Scientist: A tryptophan near the end of the chain marks this site on an archaeal PepSY domain-containing protein.

The target is: MHTKIREDYEKLIKSGEFNKEGYLCGFFLMSEVDKLENTDWQIDFYDEKKDTITSYVVGEKIEVSENSKIFKEEGKTIEELKLEKLKVDIKDALRKCEIILKQHEEKETQVIIILQNDKGIKWNISYVTQKFNLINIKIDAETGELVNQNIISMLSWGKIDDGKD

The starting minibinder is: MRSLREALEELERNPGDPEARRELREYARRGYYVLVVSEDPYAGHAVARRLEEMAAEAGIPLRFEVKR

A model of the two together, with the target as the first chain:
Amino acid sequence: MHTKIREDYEKLIKSGEFNKEGYLCGFFLMSEVDKLENTDWQIDFYDEKKDTITSYVVGEKIEVSENSKIFKEEGKTIEELKLEKLKVDIKDALRKCEIILKQHEEKETQVIIILQNDKGIKWNISYVTQKFNLINIKIDAETGELVNQNIISMLSWGKIDDGKD
Amino acid sequence: MRSLREALEELERNPGDPEARRELREYARRGYYVLVVSEDPYAGHAVARRLEEMAAEAGIPLRFEVKR
């Protein structure tokens, strides 16, 4: 992984693969924590007319996926992401996350990194742990301040009762 | 017998643990299934996939579902 979000964005918009529809709505990265440095950014554009996201994975080649799963909460619009407001790079955001992770005393195995406009530009970083917990940390990407953090257990269970017990 | 959560955690830590395997097979036999709950669909599917792989390698017929 690298801090070249603007370079990857510029590479994309100058490429032949970019369809020039919709507006920038996010950057996405998911990997095992030990493979983070070798994982490419996904750049998302939201087409409001179609209510669809086109995703571009920016590596040596640019891979395009249309009609990608919409990553939004109920009752929220997908807001345009304005890169000129990005003041806190991912390295600084991850350094803050390391401090927070030590407080939870859990070993992370996977990381999900999202840059999005959620009432301002935010780093939304999630860690999946060996205990199947999700540690979510949101950092203001303009100021570097911790917006919130939480930890939730991802596992629950049910029982199929067909009356044969 | 350990809780379903404790048995899954032990299987993650020690995939060959015969007691965890036996306990998880018994939970499956009793009709239990695991819900992976996350508002983040990528995290939910990642955890579910990891659990399915562990169960398959251990011969455990436990079912996993993702819930938003």

How do they meet?

Colleague: Binder Y32 rests against that tryptophan, W157. A binder strand pairs with the target's backbone from M154 to I160, while two helices flank target F132. All structures and outcomes here are computed, with no experimental confirmation.

Scientist: Does E12A+Y42Q in the binder sacrifice predicted binding strength?

Colleague: No, predicted strength is preserved. In the first helix, alanine only grazes target F132, where glutamate rested. In the third, residue 42 trades target F28 for I114. The starting design remains the running best.

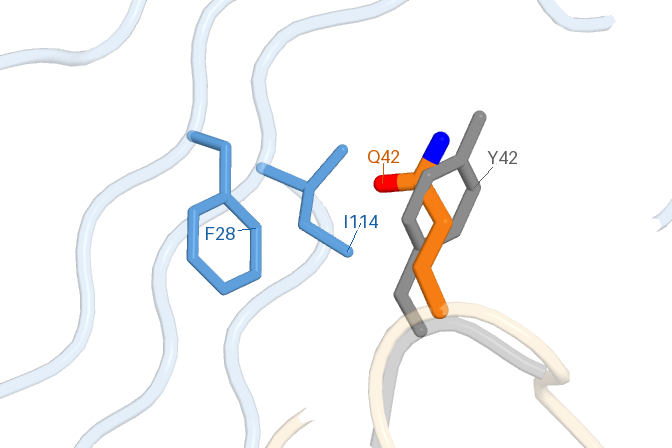
Y42Q near target F28 and I114, with the old side chain gray, the new orange and target residues blue. These views use one predicted model apiece and draw its polar contacts as dashes; the discussion ignores those that don't recur across predictions.

Scientist: Will D40P+R63E let the binder engage more strongly?

Colleague: No, far less strongly, with no reliable placement predicted. Loop residue D40 only brushed target I112 and S126, and strand residue R63 brushed I160. Such light contacts explain little, though proline may distort the loop.

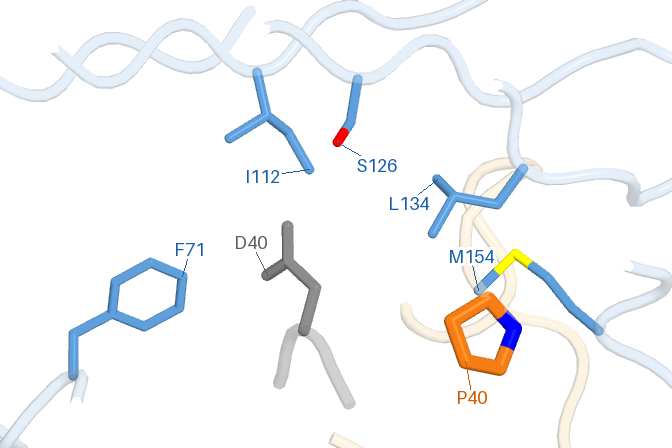
D40P, overlaid on the earlier pose, near target I112, S126 and L134.

Scientist: How does V36Y+A43F+R50N fare against the running best?

Colleague: Far worse: the prediction finds no convincing complex. Binder V36 and A43 sat against target M154 and L134, where aromatic rings may not fit. Asparagine may also be too short for R50's hydrogen bonds to target T109 and T129.

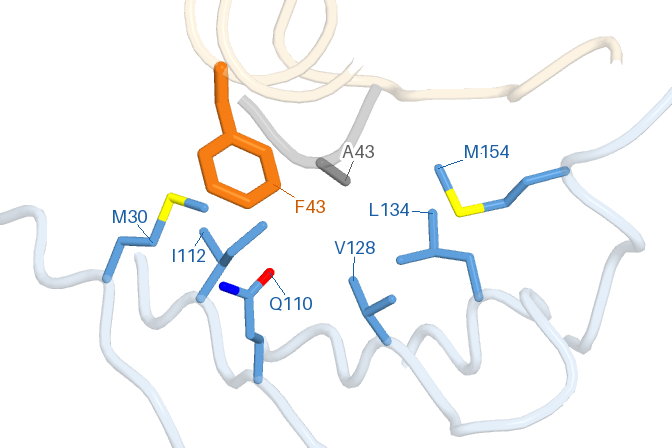
A43F, overlaid on the earlier pose, near target I112, L134 and M154.

Scientist: True or false: E9R+E12Y weakens predicted binding.

Colleague: True, it is predicted to weaken. Binder R9 now leans on target Q130 and F132, and Y12 keeps F132 while hydrogen-bonding to Q110. Binder P41 shifts from target F71 to E73, but the mostly richer contacts don't explain the decline.

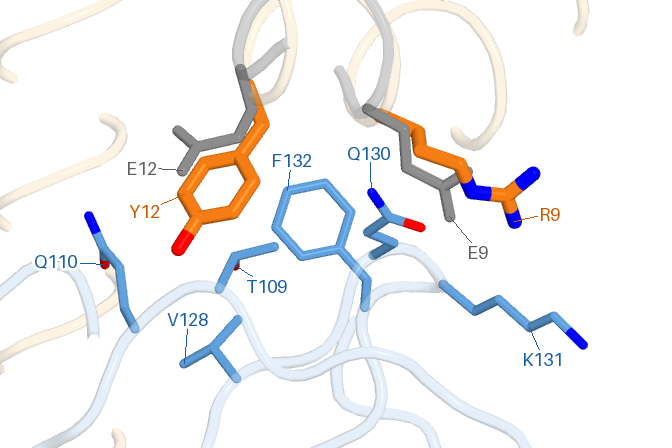
E9R+E12Y near target Q110, Q130 and F132.

Scientist: Does E12I+S38D cost binding strength?

Colleague: Yes, a great deal is predicted to go, leaving no dependable pose. Binder E12 lay against target F132, and loop residue S38 skimmed L134 and M154. A charge beside those greasy side chains could be costly, though neither substitution is isolated.

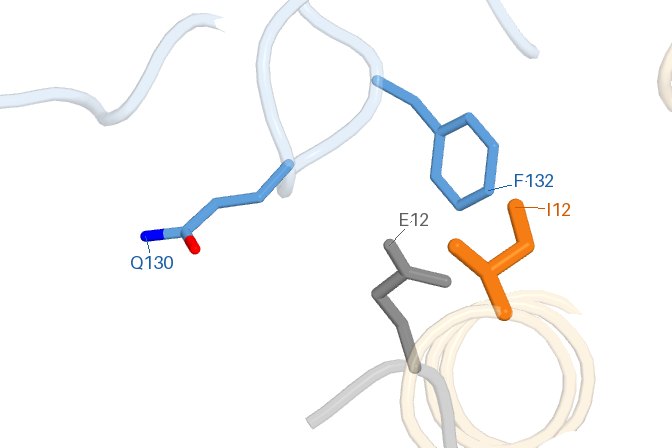
E12I near target Q130 and F132.

Scientist: Will E9Q+L35Q+S38G strengthen engagement?

Colleague: No, the modelled engagement is weaker. Binder Q9 sits closer against target K131 and F132, and Q35 keeps the backbone bond to S156 while adding another hydrogen bond. G38 only brushes target I152, and glycine's flexibility may loosen the loop.

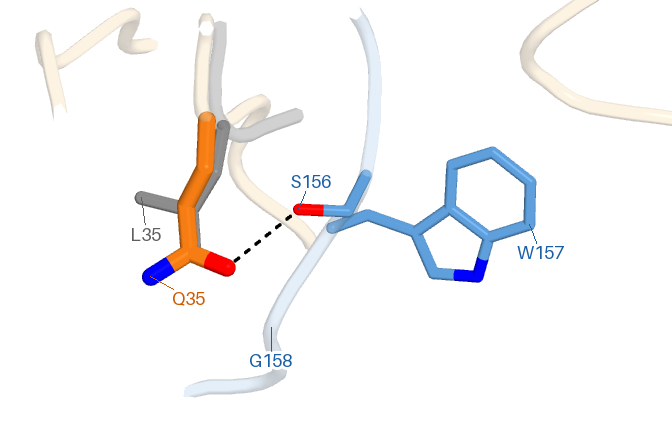
L35Q beside target S156, W157 and G158.

Scientist: How does E12R+V37Q fare?

Colleague: About equally in the prediction, so the running best stands. Binder R12 keeps target F132 and hydrogen-bonds to T129's backbone. Residue 37 retains its bond to target M154, which uses only backbone atoms.

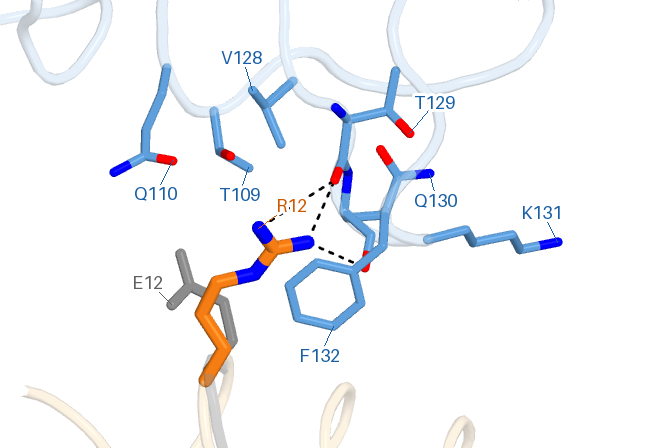
E12R near target T129 and F132.

Scientist: True or false: Y42Q+A43S makes a weaker binder.

Colleague: False, predicted binding strengthens, and this becomes the running best. Binder Q42 keeps target F28, adds I114 and hydrogen-bonds to D44, while residue 43 moves from L134 to I112. Binder E39 gains a salt bridge with target K138. Y42Q brought no gain alongside E12A, so serine or the pairing may matter.

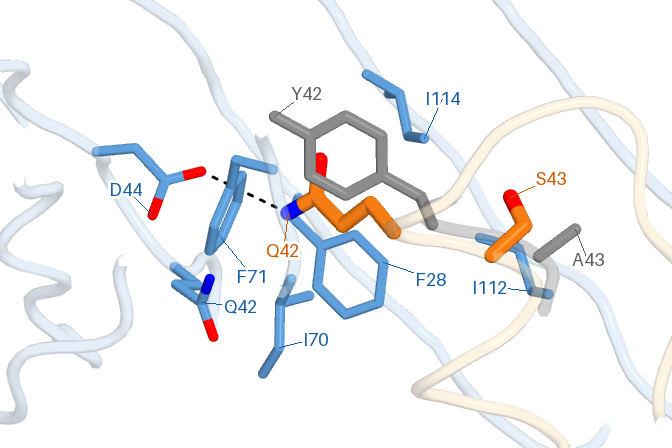
Y42Q+A43S near target F28, D44, I112 and I114.

Scientist: Does V37K+A46I sacrifice strength?

Colleague: Yes, predicted strength falls. Binder K37 keeps the backbone bond but loses valine's packing against target I152 and M154. In the third helix, I46 extends from target F28 to M30 and I112. Its bulk may displace its neighbors, since binder D40 loses target N124 and binder Q42 loses I114.

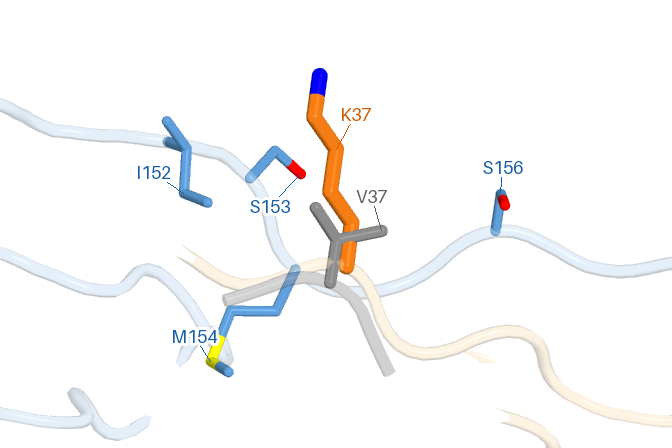
V37K near target I152 and M154.

Scientist: Will E9A+D40A+Q42E give a tighter hold?

Colleague: No, a far weaker one is predicted, without a credible arrangement. The alanines remove side chains that met target F132 and N124. Binder E42 would also put a negative charge by target D44, plausibly replacing a hydrogen bond with repulsion.

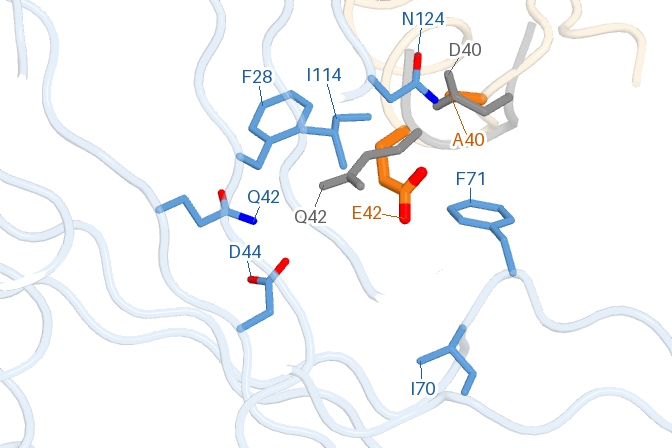
D40A+Q42E near target F28, D44 and N124.

Scientist: How does V37K+R68E compare?

Colleague: It fares better in the prediction and becomes the running best. Binder K37 holds both target I152 and the backbone bond to M154. At the binder's tip, E68 loses arginine's bond to target K72 and finds no lasting partner, so contacts don't explain the gain. Lysine's acceptance here casts suspicion on A46I earlier.

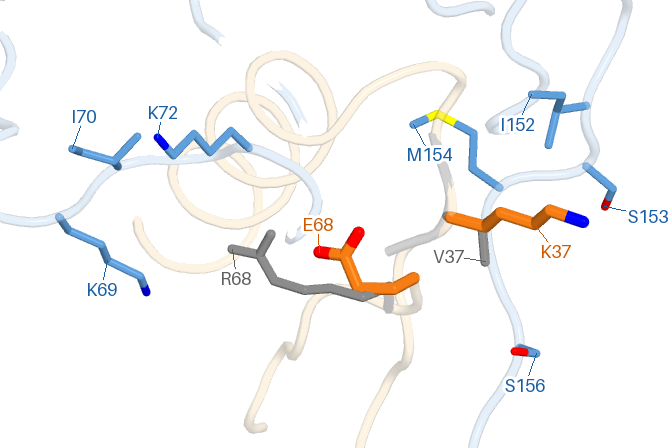
V37K+R68E near target K72, I152 and M154.

Scientist: True or false: E12A+S43A weakens the binder's hold.

Colleague: True, the predicted hold weakens. The alanines scarcely reach target F132 and I112, where glutamate and serine nestled, and binder E39 loses its salt bridge. E12A was tolerated alongside Y42Q, which suggests serine 43 matters.

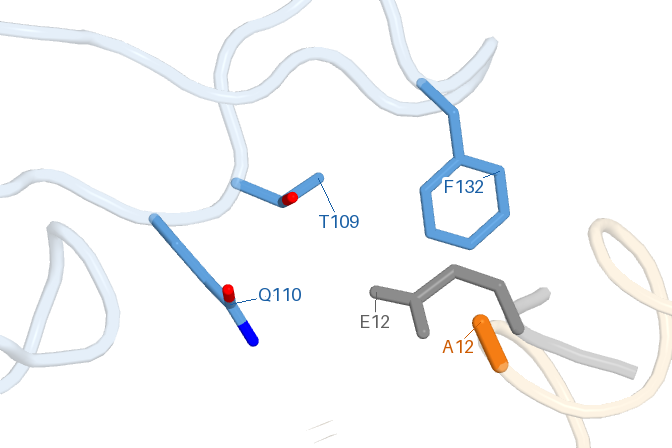
E12A near target Q110 and F132.

Scientist: Does L8M+Y33I+R50K give up strength?

Colleague: No, predicted strength improves, making this the running best. In the first helix, M8 settles against target F132 and L155, which leucine only skimmed. Binder I33 keeps the backbone bond to G158 and contact with I160, while K50 keeps target M30 but loses Q110. Flexible methionine may fill the greasy patch better, though credit is shared.

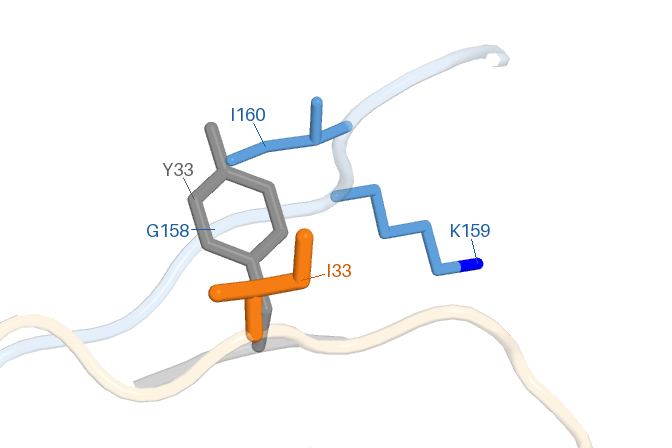
Y33I beside target G158, K159 and I160.

Scientist: Will L4Q+R5A+M8K increase engagement?

Colleague: No, predicted engagement collapses, with no trustworthy pose. Binder L4 and R5 covered target W157, and R5 hydrogen-bonded to K131, S153 and L155. Alanine cannot make those bonds, and glutamine and lysine probably suit the hydrophobic surface poorly.

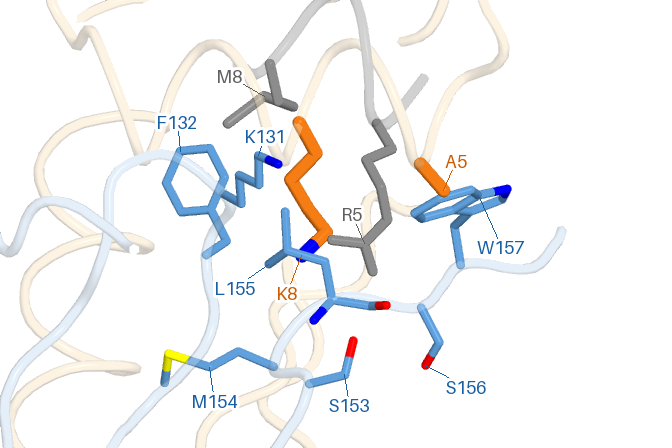
R5A+M8K, overlaid on the earlier pose, near target F132, L155 and W157.

Scientist: How does L35T+D40E do?

Colleague: Far worse, by prediction. Binder T35 keeps the backbone bond to target S156, and E40 keeps N124 while adding I114. However, binder M8 loses target L155, K37 loses packing against M154, and E39 loses its salt bridge. The longer acid may shift the loop, but the cause is uncertain.

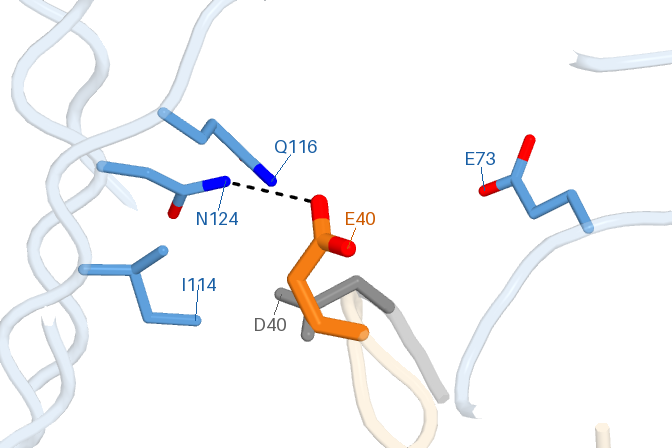
D40E near target I114 and N124.

Scientist: True or false: R13T+V34S+V47S lowers affinity.

Colleague: True, predicted affinity drops sharply, and no settled complex emerges. Binder R13 only grazed target Q130, and V34 grazed L155 through W157, but V47 pressed against M154. Replacing both valines with serine may weaken that hydrophobic contact and the binder's own core.

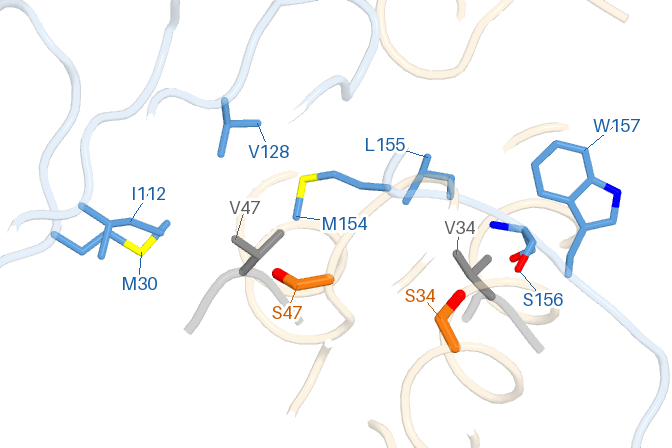
V34S+V47S, overlaid on the earlier pose, near target M154, L155 and W157.

Scientist: Which design is best overall?

Colleague: The one carrying L8M+Y33I+V37K+Y42Q+A43S+R50K+R68E, with a confident interface and far better predicted binding than the start.

Its sequence is: MRSLREAMEELERNPGDPEARRELREYARRGYIVLVKSEDPQSGHAVARKLEEMAAEAGIPLRFEVKE

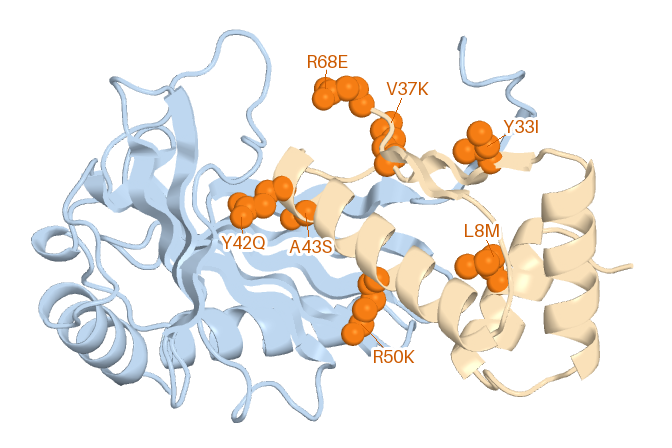
The final complex, target pale blue and binder pale orange, with changed side chains as orange spheres.

Scientist: What does this target want from a binder?

Colleague: The predictions favor backbone pairing from binder residues 33, 35 and 37 to target G158, S156 and M154. They favor hydrophobic side chains at binder 4, 8, 32, 47 and 51, covering target W157, L155, M154 and F132, plus a hydrogen-bonding arginine at 5. Binder E39 and D40 supply polar partners for target K138 and N124, while neutral glutamine at 42 and small serine at 43 suit the surface around F28 and I112.

Most substitutions come in groups, so the warnings are tentative. The predictions disfavor bulk at binder 43 and 46, an acid at 42, replacing S38 or D40, and polar replacements at 4, 8 or 47.